# Editing a minibinder against a DUF3455 protein

The target was a DUF3455 domain-containing protein from Marinobacter.

Target sequence: MKKMPIFAGLTCALALSGCSTLDNMMSDGFSQSELPAAIQVPAGNSVAMIGTVENGNVAWVCAQQDNGRYDWKFAGPSANLMDASGEQLGSYYGPPATWESVDGSKVTGKQLATAPAGEGNIPMQLVKANPAMGQGAMSGVTYIQRINLNGGKAPAGGCTAMAEGRRYISGYTADYVFWKAM

Starting binder: EEELSEEEFERLFERFERFMRRIGRRIYEERRRGRFSYREYERLLDEFFEEVDLEELRFFIEQMRDEDDEYEGYSSDDLLIMYFESYERLFFRR

The predicted pose of the binder on its target:
């Protein structure tokens, strides 16, 4: 049955010297108490690493929603994850949502909750990580938070029936906080 | 009720990942050489569908949708296209 034409319409931070204040804010000094309760990581976990997205992309596709109206639908992310020194520690891509270390270890995860991050921004997010594939930096990651969002939202308009299938790439910045059991 | 266990999902992920990286690399390389065409893309997709169990692929794609609300409402065909595109994008960054 499903003999659909798959090709139709494709076509389609600052690194700081010294390890004091910023290292504390990015790792052992990080506090989630100011985050919305819905996206806070449960007790018994500690921050293992923070990956900063400096030039991330969110893809959107103009499609008809369940209610019959046309609007932009989320189509997946693509981002490099940078450490505090500006070196790449991994990447984030999907679907499925996948966080991969430069050492090849990776996790997928299940979204547990979101919280608003302001107008024009994709939301803050809490993810429960599935067991890691491969051994490395992602081994033992229990939760992932997406915070400090700027951008990533679809355009306010431009998705009508005439634009069905049109793609839009929205840039974003964010921090991904990776947690492990204490 | 026909939900994959975590172990089954991980096995499928790893098996499909090997294939997806091969396809994504070939697409990337052909585009850089200026040789990539719509016909070549169709051929690569046909190769994928000949090598995979369609029932397992359907379950994998459907579970992928269940794990993230942002993919809710997408057809399996659309998610499959998005899945291929995610691996093509991966090679653009390298």
């Amino acid at each position: 049955m499903k003999k659909m034409p798959i090709f139709a319409g494709l076509t389609c931070a600052l690194a700081l010297s010294g390890c004091s204040t910023l290292d504390n804010m990015m790792s052992d000094g990080f506090s989630q108490s100011e985050l919305p309760a819905a996206i806070q990581v449960p007790a018994g976990n500690s921050v293992a690493m923070i990956g900063t997205v400096e030039n991330g992309n969110v893809a959107w596709v103009c499609a008809q929603q369940d209610n019959g109206r046309y609007d932009w639908k989320f189509a997946g992310p693509s981002a490099n994850l940078m450490d505090a020194s500006g070196e790449q520690l991994g990447s984030y891509y999907g679907p499925p949502a996948t966080w991969e270390s430069v050492d090849g270890s990776k996790v997928t995860g299940k979204q547990l909750a979101t919280a608003p991050a302001g107008e024009g921004n994709i939301p803050m997010q809490l993810v429960k990580a599935n067991p890691a594939m491969g051994q490395g930096a992602m081994s033992g990651v229990t939760y992932i938070q997406r915070i400090n969002l700027n951008g990533g939202k679809a355009p306010a308009g431009g998705c009508t029936a005439m634009a069905e299938g049109r793609r839009y790439i929205s840039g974003y910045t964010a921090d991904y906080v990776f947690w492990k059991a204490m | 009720e026909e939900e994959l266990s975590e172990e089954e999902f991980e096995r499928l992920f790893e098996r499909f990942e090997r294939f997806m990286r091969r396809i994504g690399r070939r697409i990337y390389e052909e585009r850089r050489r200026g040789r990539f065409s719509y016909r070549e893309y169709e051929r690569l997709l046909d190769e994928f569908f000949e090598e995979v169990d369609l029932e397992e692929l359907r379950f994998f794609i459907e579970q992928m949708r269940d794990e993230d609300d942002e993919y809710e409402g997408y057809s399996s065909d659309d998610l499959l296209i998005m899945y291929f595109e995610s691996y093509e994008r991966l090679f653009f960054r390298r």

All structures here were predicted, and every effect on binding was inferred from those models rather than measured.

## The binder's loop and helix 2

Against the starting design, Tyr74→Glu was predicted to make a poorer binder. The tyrosine, in the loop between helices 3 and 4, had packed against target Lys73 and Phe74 and hydrogen-bonded to the latter's backbone. With glutamate the complex could not be modelled reliably, which suggested that the ring helped seat the loop.

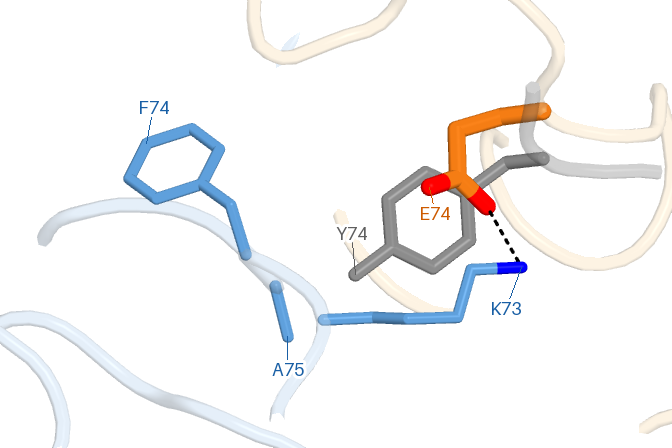
Tyr74→Glu beside target Lys73, Phe74 and Ala75, with the old side chain gray, the new one orange and the target's residues blue. The close-ups each come from a single predicted structure, whose polar contacts are dashed; the text goes by what most predictions agree on, which may be fewer bonds.

The Tyr38→Arg design was expected to bind far less tightly than the current lead, still the starting sequence. Tyr38, on helix 2, had no consistent contact with the target, yet the variant found no convincing binding position. The contacts did not explain this; perhaps the ring supported the binder's own fold.

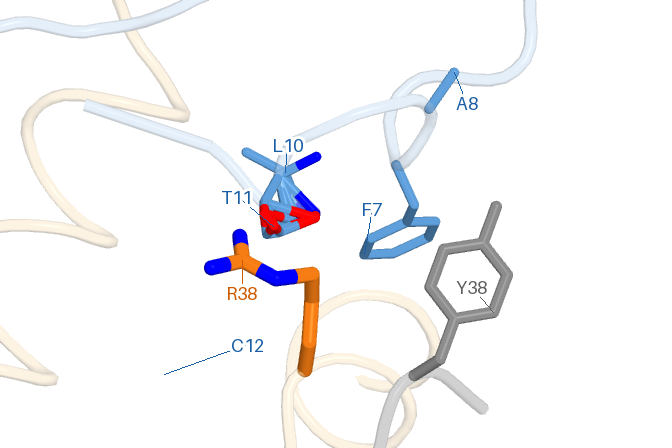
Tyr38→Arg, laid onto the earlier pose, with target Phe7, Leu10 and Cys12.

## Helices 1 and 3

In the models, Glu10→Arg + Phe13→Tyr performed far better than the current lead and replaced it. On helix 1, Glu10 had only grazed target Pro131 and Met133, whereas arginine lay against Met133. Tyr13 kept the phenylalanine's packing on target Pro96, Thr98, Lys106, Thr108 and Met133, and added hydrogen bonds to Tyr93 and Thr98. A hydroxyl plausibly suited this partly polar site, but the two edits were never tested separately.

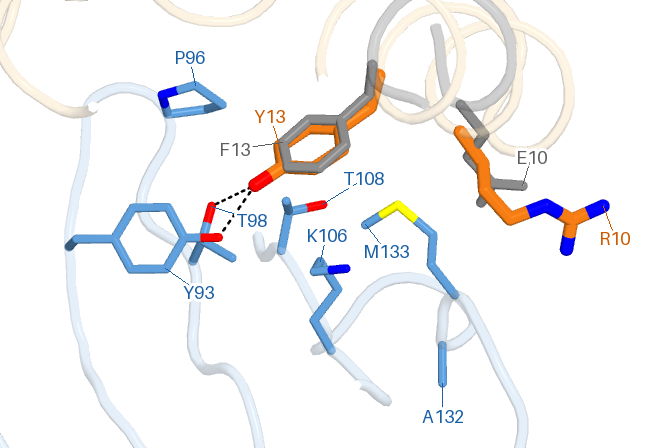
Glu10→Arg + Phe13→Tyr among target Tyr93, Pro96, Thr98, Lys106, Thr108 and Met133.

Glu67→Gln tightened the predicted binding, and it was carried forward. Both residues, at the end of helix 3, formed a main-chain hydrogen bond with target Gln111. Glutamine gave up the packing on target Lys110, while binder Phe60 came onto target Pro96. These changes offered no clear explanation, though a neutral amide may have been easier to bury than a carboxylate.

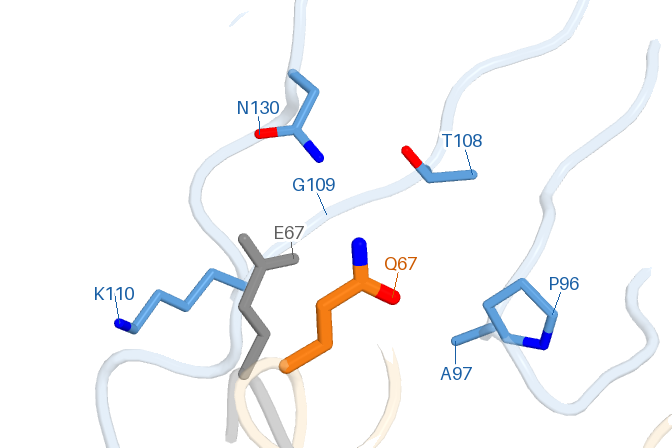
Glu67→Gln near target Gly109, Lys110 and Asn130.

Next door, Asp66→Thr was predicted to leave binding about unchanged and was not kept. Either side chain only brushed target Lys110, so the acid apparently contributed little in this design.

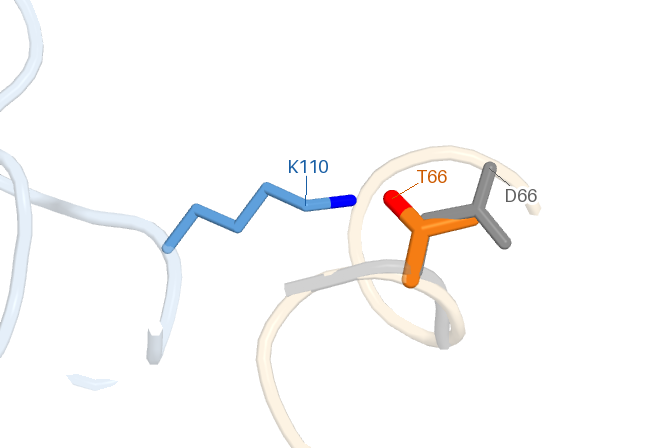
Asp66→Thr beside target Lys110.

The Glu6→Gln design was expected to bind about as well as the current lead, which stayed. Near the start of helix 1, acid and amide alike skimmed target Asn130 and Pro131, and the charge seemed unimportant.

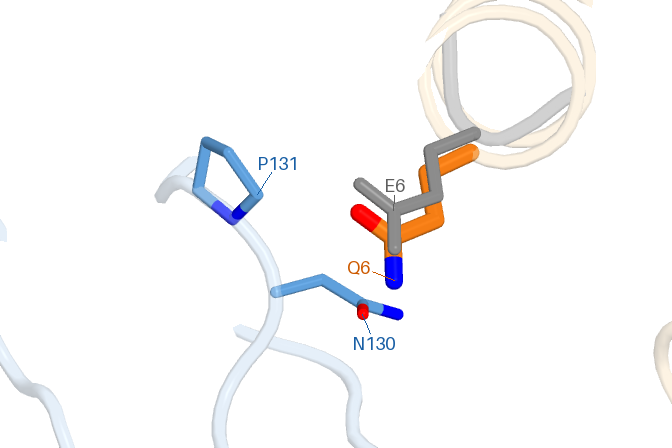
Glu6→Gln beside target Asn130 and Pro131.

Gln63→Tyr performed better in the predictions and became the current lead. The glutamine, on helix 3, had made no lasting target contact, and tyrosine only just reached target Asn130. However, binder Glu6 now packed on target Asn130 and Pro131, and binder Arg10 on Pro131. The ring may have helped indirectly, by settling helix 1 against that loop.

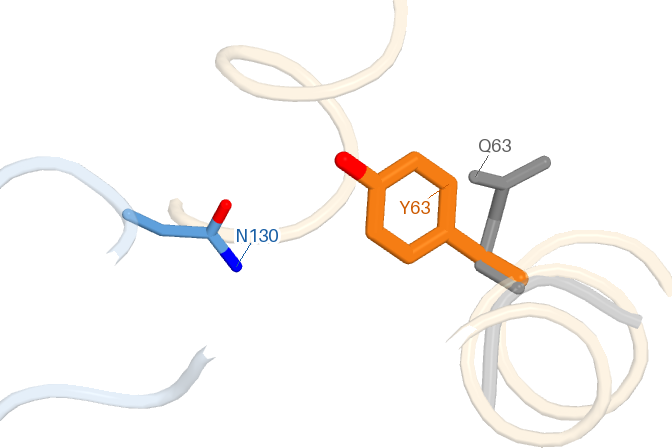
Gln63→Tyr near target Asn130.

## Around the target's prolines and Phe74

Met64→Glu severely weakened the modelled binding and was discarded. The methionine, on helix 3, had covered target Pro95 and Pro96, while glutamate held only Pro96. Binder Phe9 also moved from target Pro96 and Thr108 toward Asn130 and Pro131. Proline rings offer a carboxylate no hydrogen bonds, so covering them with a charge was likely costly.

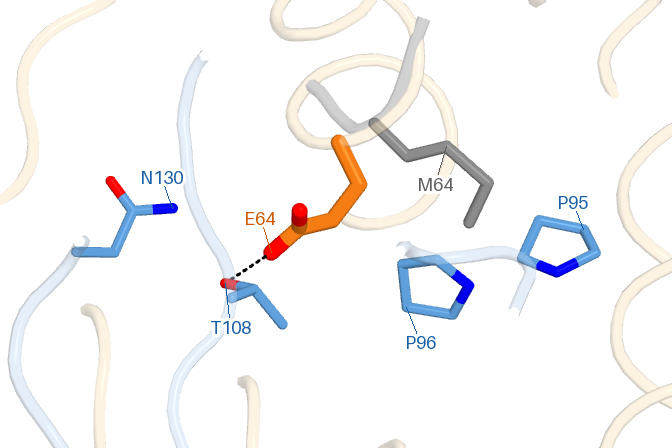
Met64→Glu with target Pro95, Pro96, Thr108 and Asn130.

Met82→Phe + Arg89→Leu, both on helix 4, was predicted to give a poorer binder than the current lead. Phe82 kept the methionine's contacts with target Ala75 and Pro95 and also reached Val61. Arg89 had packed on target Gly76 and hydrogen-bonded to the backbone of Ala75 and Gly94, whereas leucine merely rested on Ser78. Losing those bonds was a plausible cost, although the ring's bulk could also have contributed.

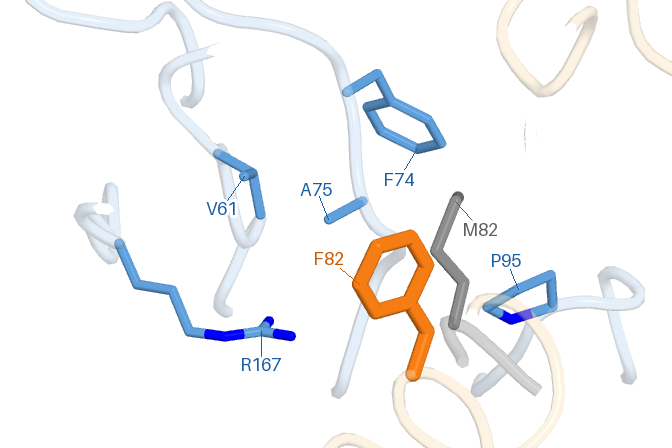
Met82→Phe with target Val61, Phe74, Ala75, Pro95 and Arg167.

The Gly73→Ser design was expected to match the current lead and was not adopted. Both loop residues made only glancing contact with target Asp66 and Lys73, so there appeared to be room for a small side chain but no reward for it.

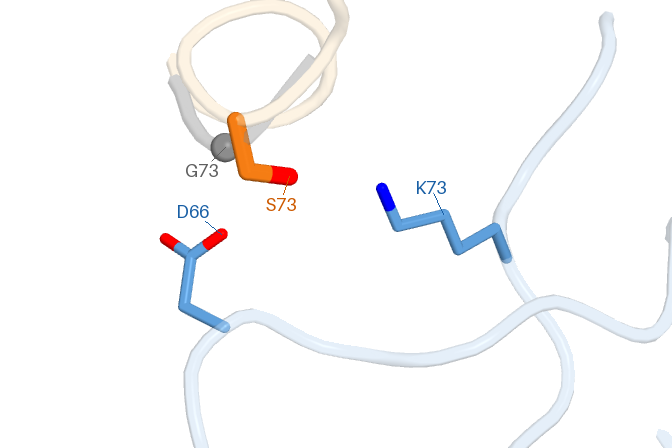
Gly73→Ser near target Asp66 and Lys73.

Phe9→Arg performed far worse than the current lead in the models. The helix 1 ring had sat on target Pro96 and Thr108, but arginine found no stable partner. Binder Glu6 lost its packing too, and binder Tyr13 its hydrogen bond to target Tyr93. The phenylalanine probably both covered a nonpolar patch and positioned its helix.

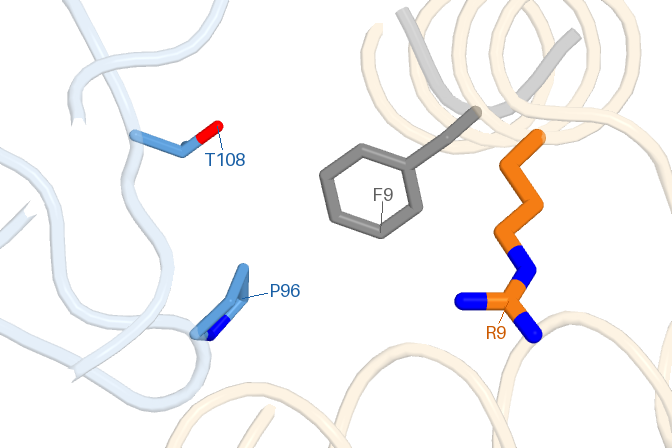
Phe9→Arg beside target Pro96 and Thr108.

Glu70→Arg + Gly73→Tyr left the predicted binding much weaker and was dropped. In the binder's loop, Glu70 had packed on target Phe74, and Gly73 had lain just within reach of target Asp66 and Lys73. The variant had no trustworthy pose. A positive charge near that lysine or a ring in place of glycine could each have disturbed the loop.

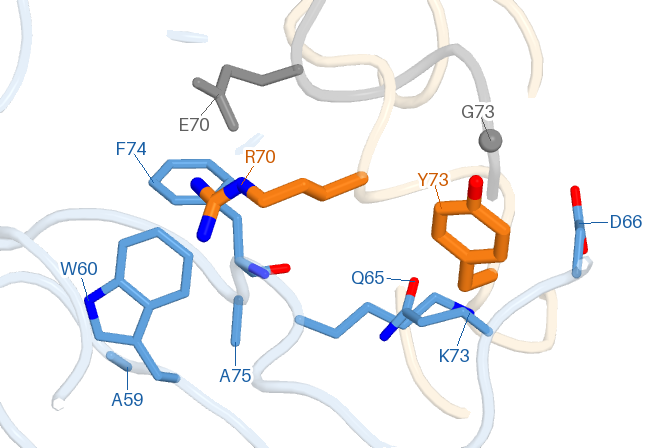
Glu70→Arg + Gly73→Tyr, laid onto the earlier pose, with target Asp66, Lys73 and Phe74.

## Near target Met133 and Lys110

Glu14→Ile was predicted to make little difference, and the current lead stood. Both side chains packed from helix 1 onto target Met133. The glutamate's methylene groups may already have supplied what that contact needed.

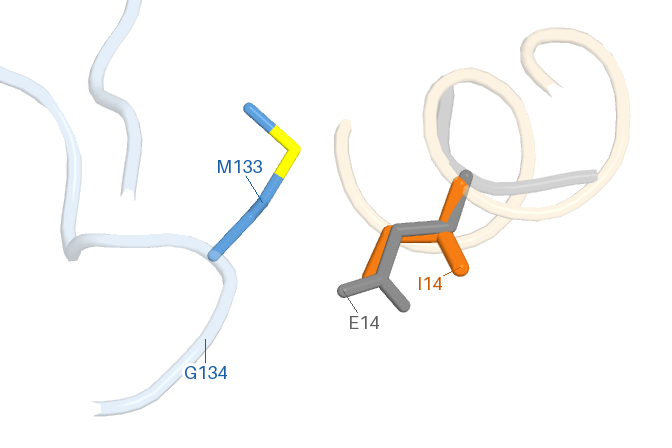
Glu14→Ile beside target Met133 and Gly134.

The Gln67→Lys design was expected to bind far less tightly than the current lead. By then, Gln67 packed on target Lys110 and hydrogen-bonded to its backbone and to Asn130, besides the main-chain bond to Gln111. Lysine kept only a faint touch on Lys110, and binder Asp66 lost the salt bridge it had since formed with that residue. Repulsion between the lysines and loss of the amide's bonds were likely causes.

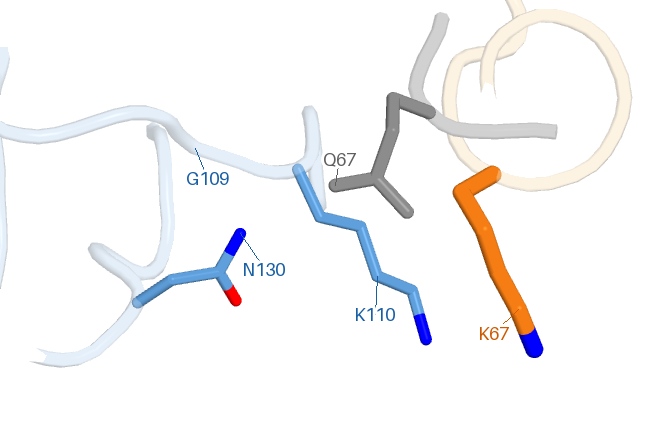
Gln67→Lys with target Gly109, Lys110 and Asn130.

Gln67→Glu + Asp68→Leu performed far worse than the current lead in the predictions. Glu67 retained the bonds to target Gln111 and Asn130 but lost the one to the Lys110 backbone, perhaps because a carboxylate cannot donate a hydrogen bond. In the loop, Leu68 added target Ala97 to the aspartate's contact with Gln111, and the binder shifted on the target. Glutamate had already fared worse than glutamine at 67, but the leucine's share remained unknown.

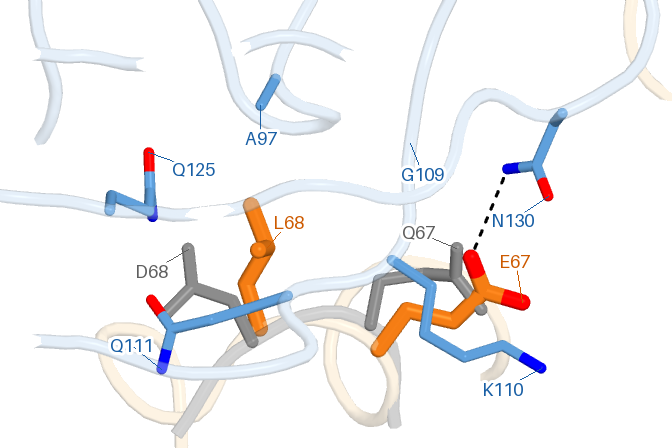
Gln67→Glu + Asp68→Leu among target Ala97, Lys110, Gln111 and Asn130.

## Helix 4 and target Pro95

Met82→Leu strengthened the modelled binding, and it became the current lead. Leucine packed on target Ala75 and Pro95 just as methionine had. Meanwhile, binder Tyr74 reached target Val61, and binder Arg93 gained a hydrogen bond to the backbone of target Ser78 and packing on Ala79. A compact, less flexible side chain may have let helix 4 and the loop sit closer.

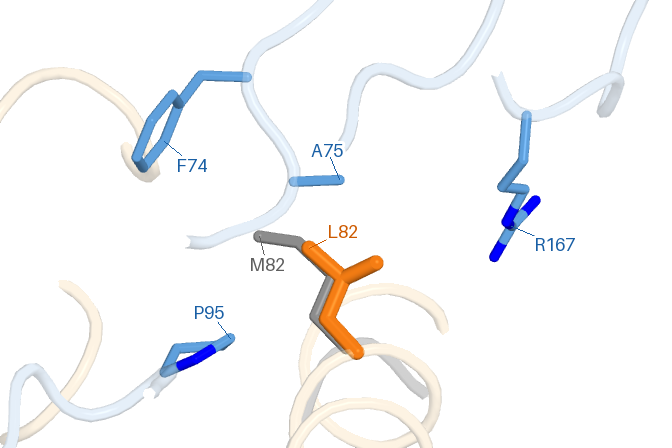
Met82→Leu with target Phe74, Ala75, Pro95 and Arg167.

Glu14→Leu + Tyr83→Ile was predicted to leave binding about the same and was not kept. Leu14 rested on target Met133 as glutamate had. On helix 4, Ile83 kept the tyrosine's contact with target Pro96 and added Pro95, suggesting that a ring was not essential. Binder Phe9 moved toward target Asn130 and Pro131 here too, so that movement alone need not signal a loss of predicted affinity.

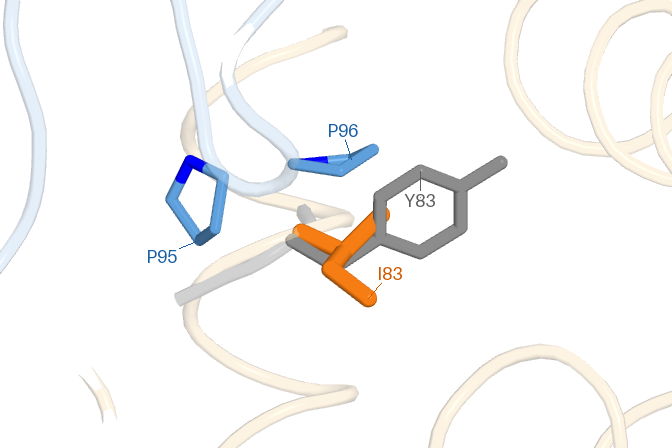
Tyr83→Ile beside target Pro95 and Pro96.

## What the target wants

The best design carried Glu10→Arg + Phe13→Tyr + Gln63→Tyr + Glu67→Gln + Met82→Leu. It had a confidently modelled interface and was predicted to bind far better than the start.

Final binder: EEELSEEEFRRLYERFERFMRRIGRRIYEERRRGRFSYREYERLLDEFFEEVDLEELRFFIEYMRDQDDEYEGYSSDDLLILYFESYERLFFRR

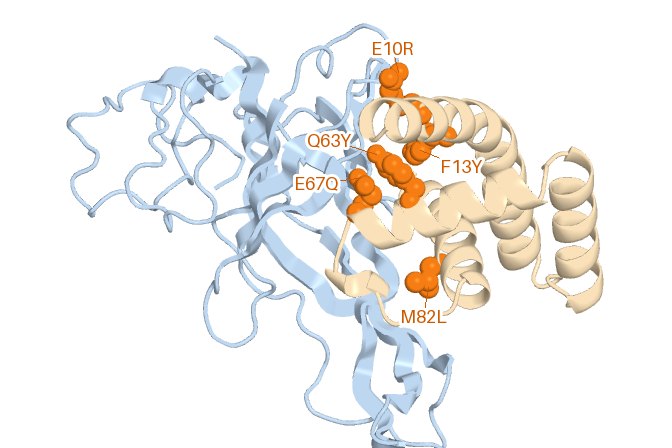
The whole final complex, with the target pale blue, the binder pale orange and side chains that differ from the start as orange spheres.

The predictions favored nonpolar cover over target Pro95 and Pro96, supplied by binder Phe9, Met64, Leu82 and Tyr83. Around that patch, they favored binder Tyr13 bonding to target Tyr93 and Thr98, together with binder Arg10 on target Met133. They also preferred a neutral amide at binder position 67, and binder tyrosines at 63 near target Asn130 and at 74 against target Phe74. Binder Arg89, bonded to the target's backbone, looked worth keeping. Binder Glu17, Arg21 and Glu85 formed salt bridges with target Lys106, Glu100 and Arg167 respectively, but were never varied.

On the binder, the models argued against Arg at 9 or 38, Glu at 64 or 74, either charge at 67, and Arg70 combined with Tyr73. The edits tried at 6, 14, 66 and 83, and serine at 73, were tolerated without predicted gain.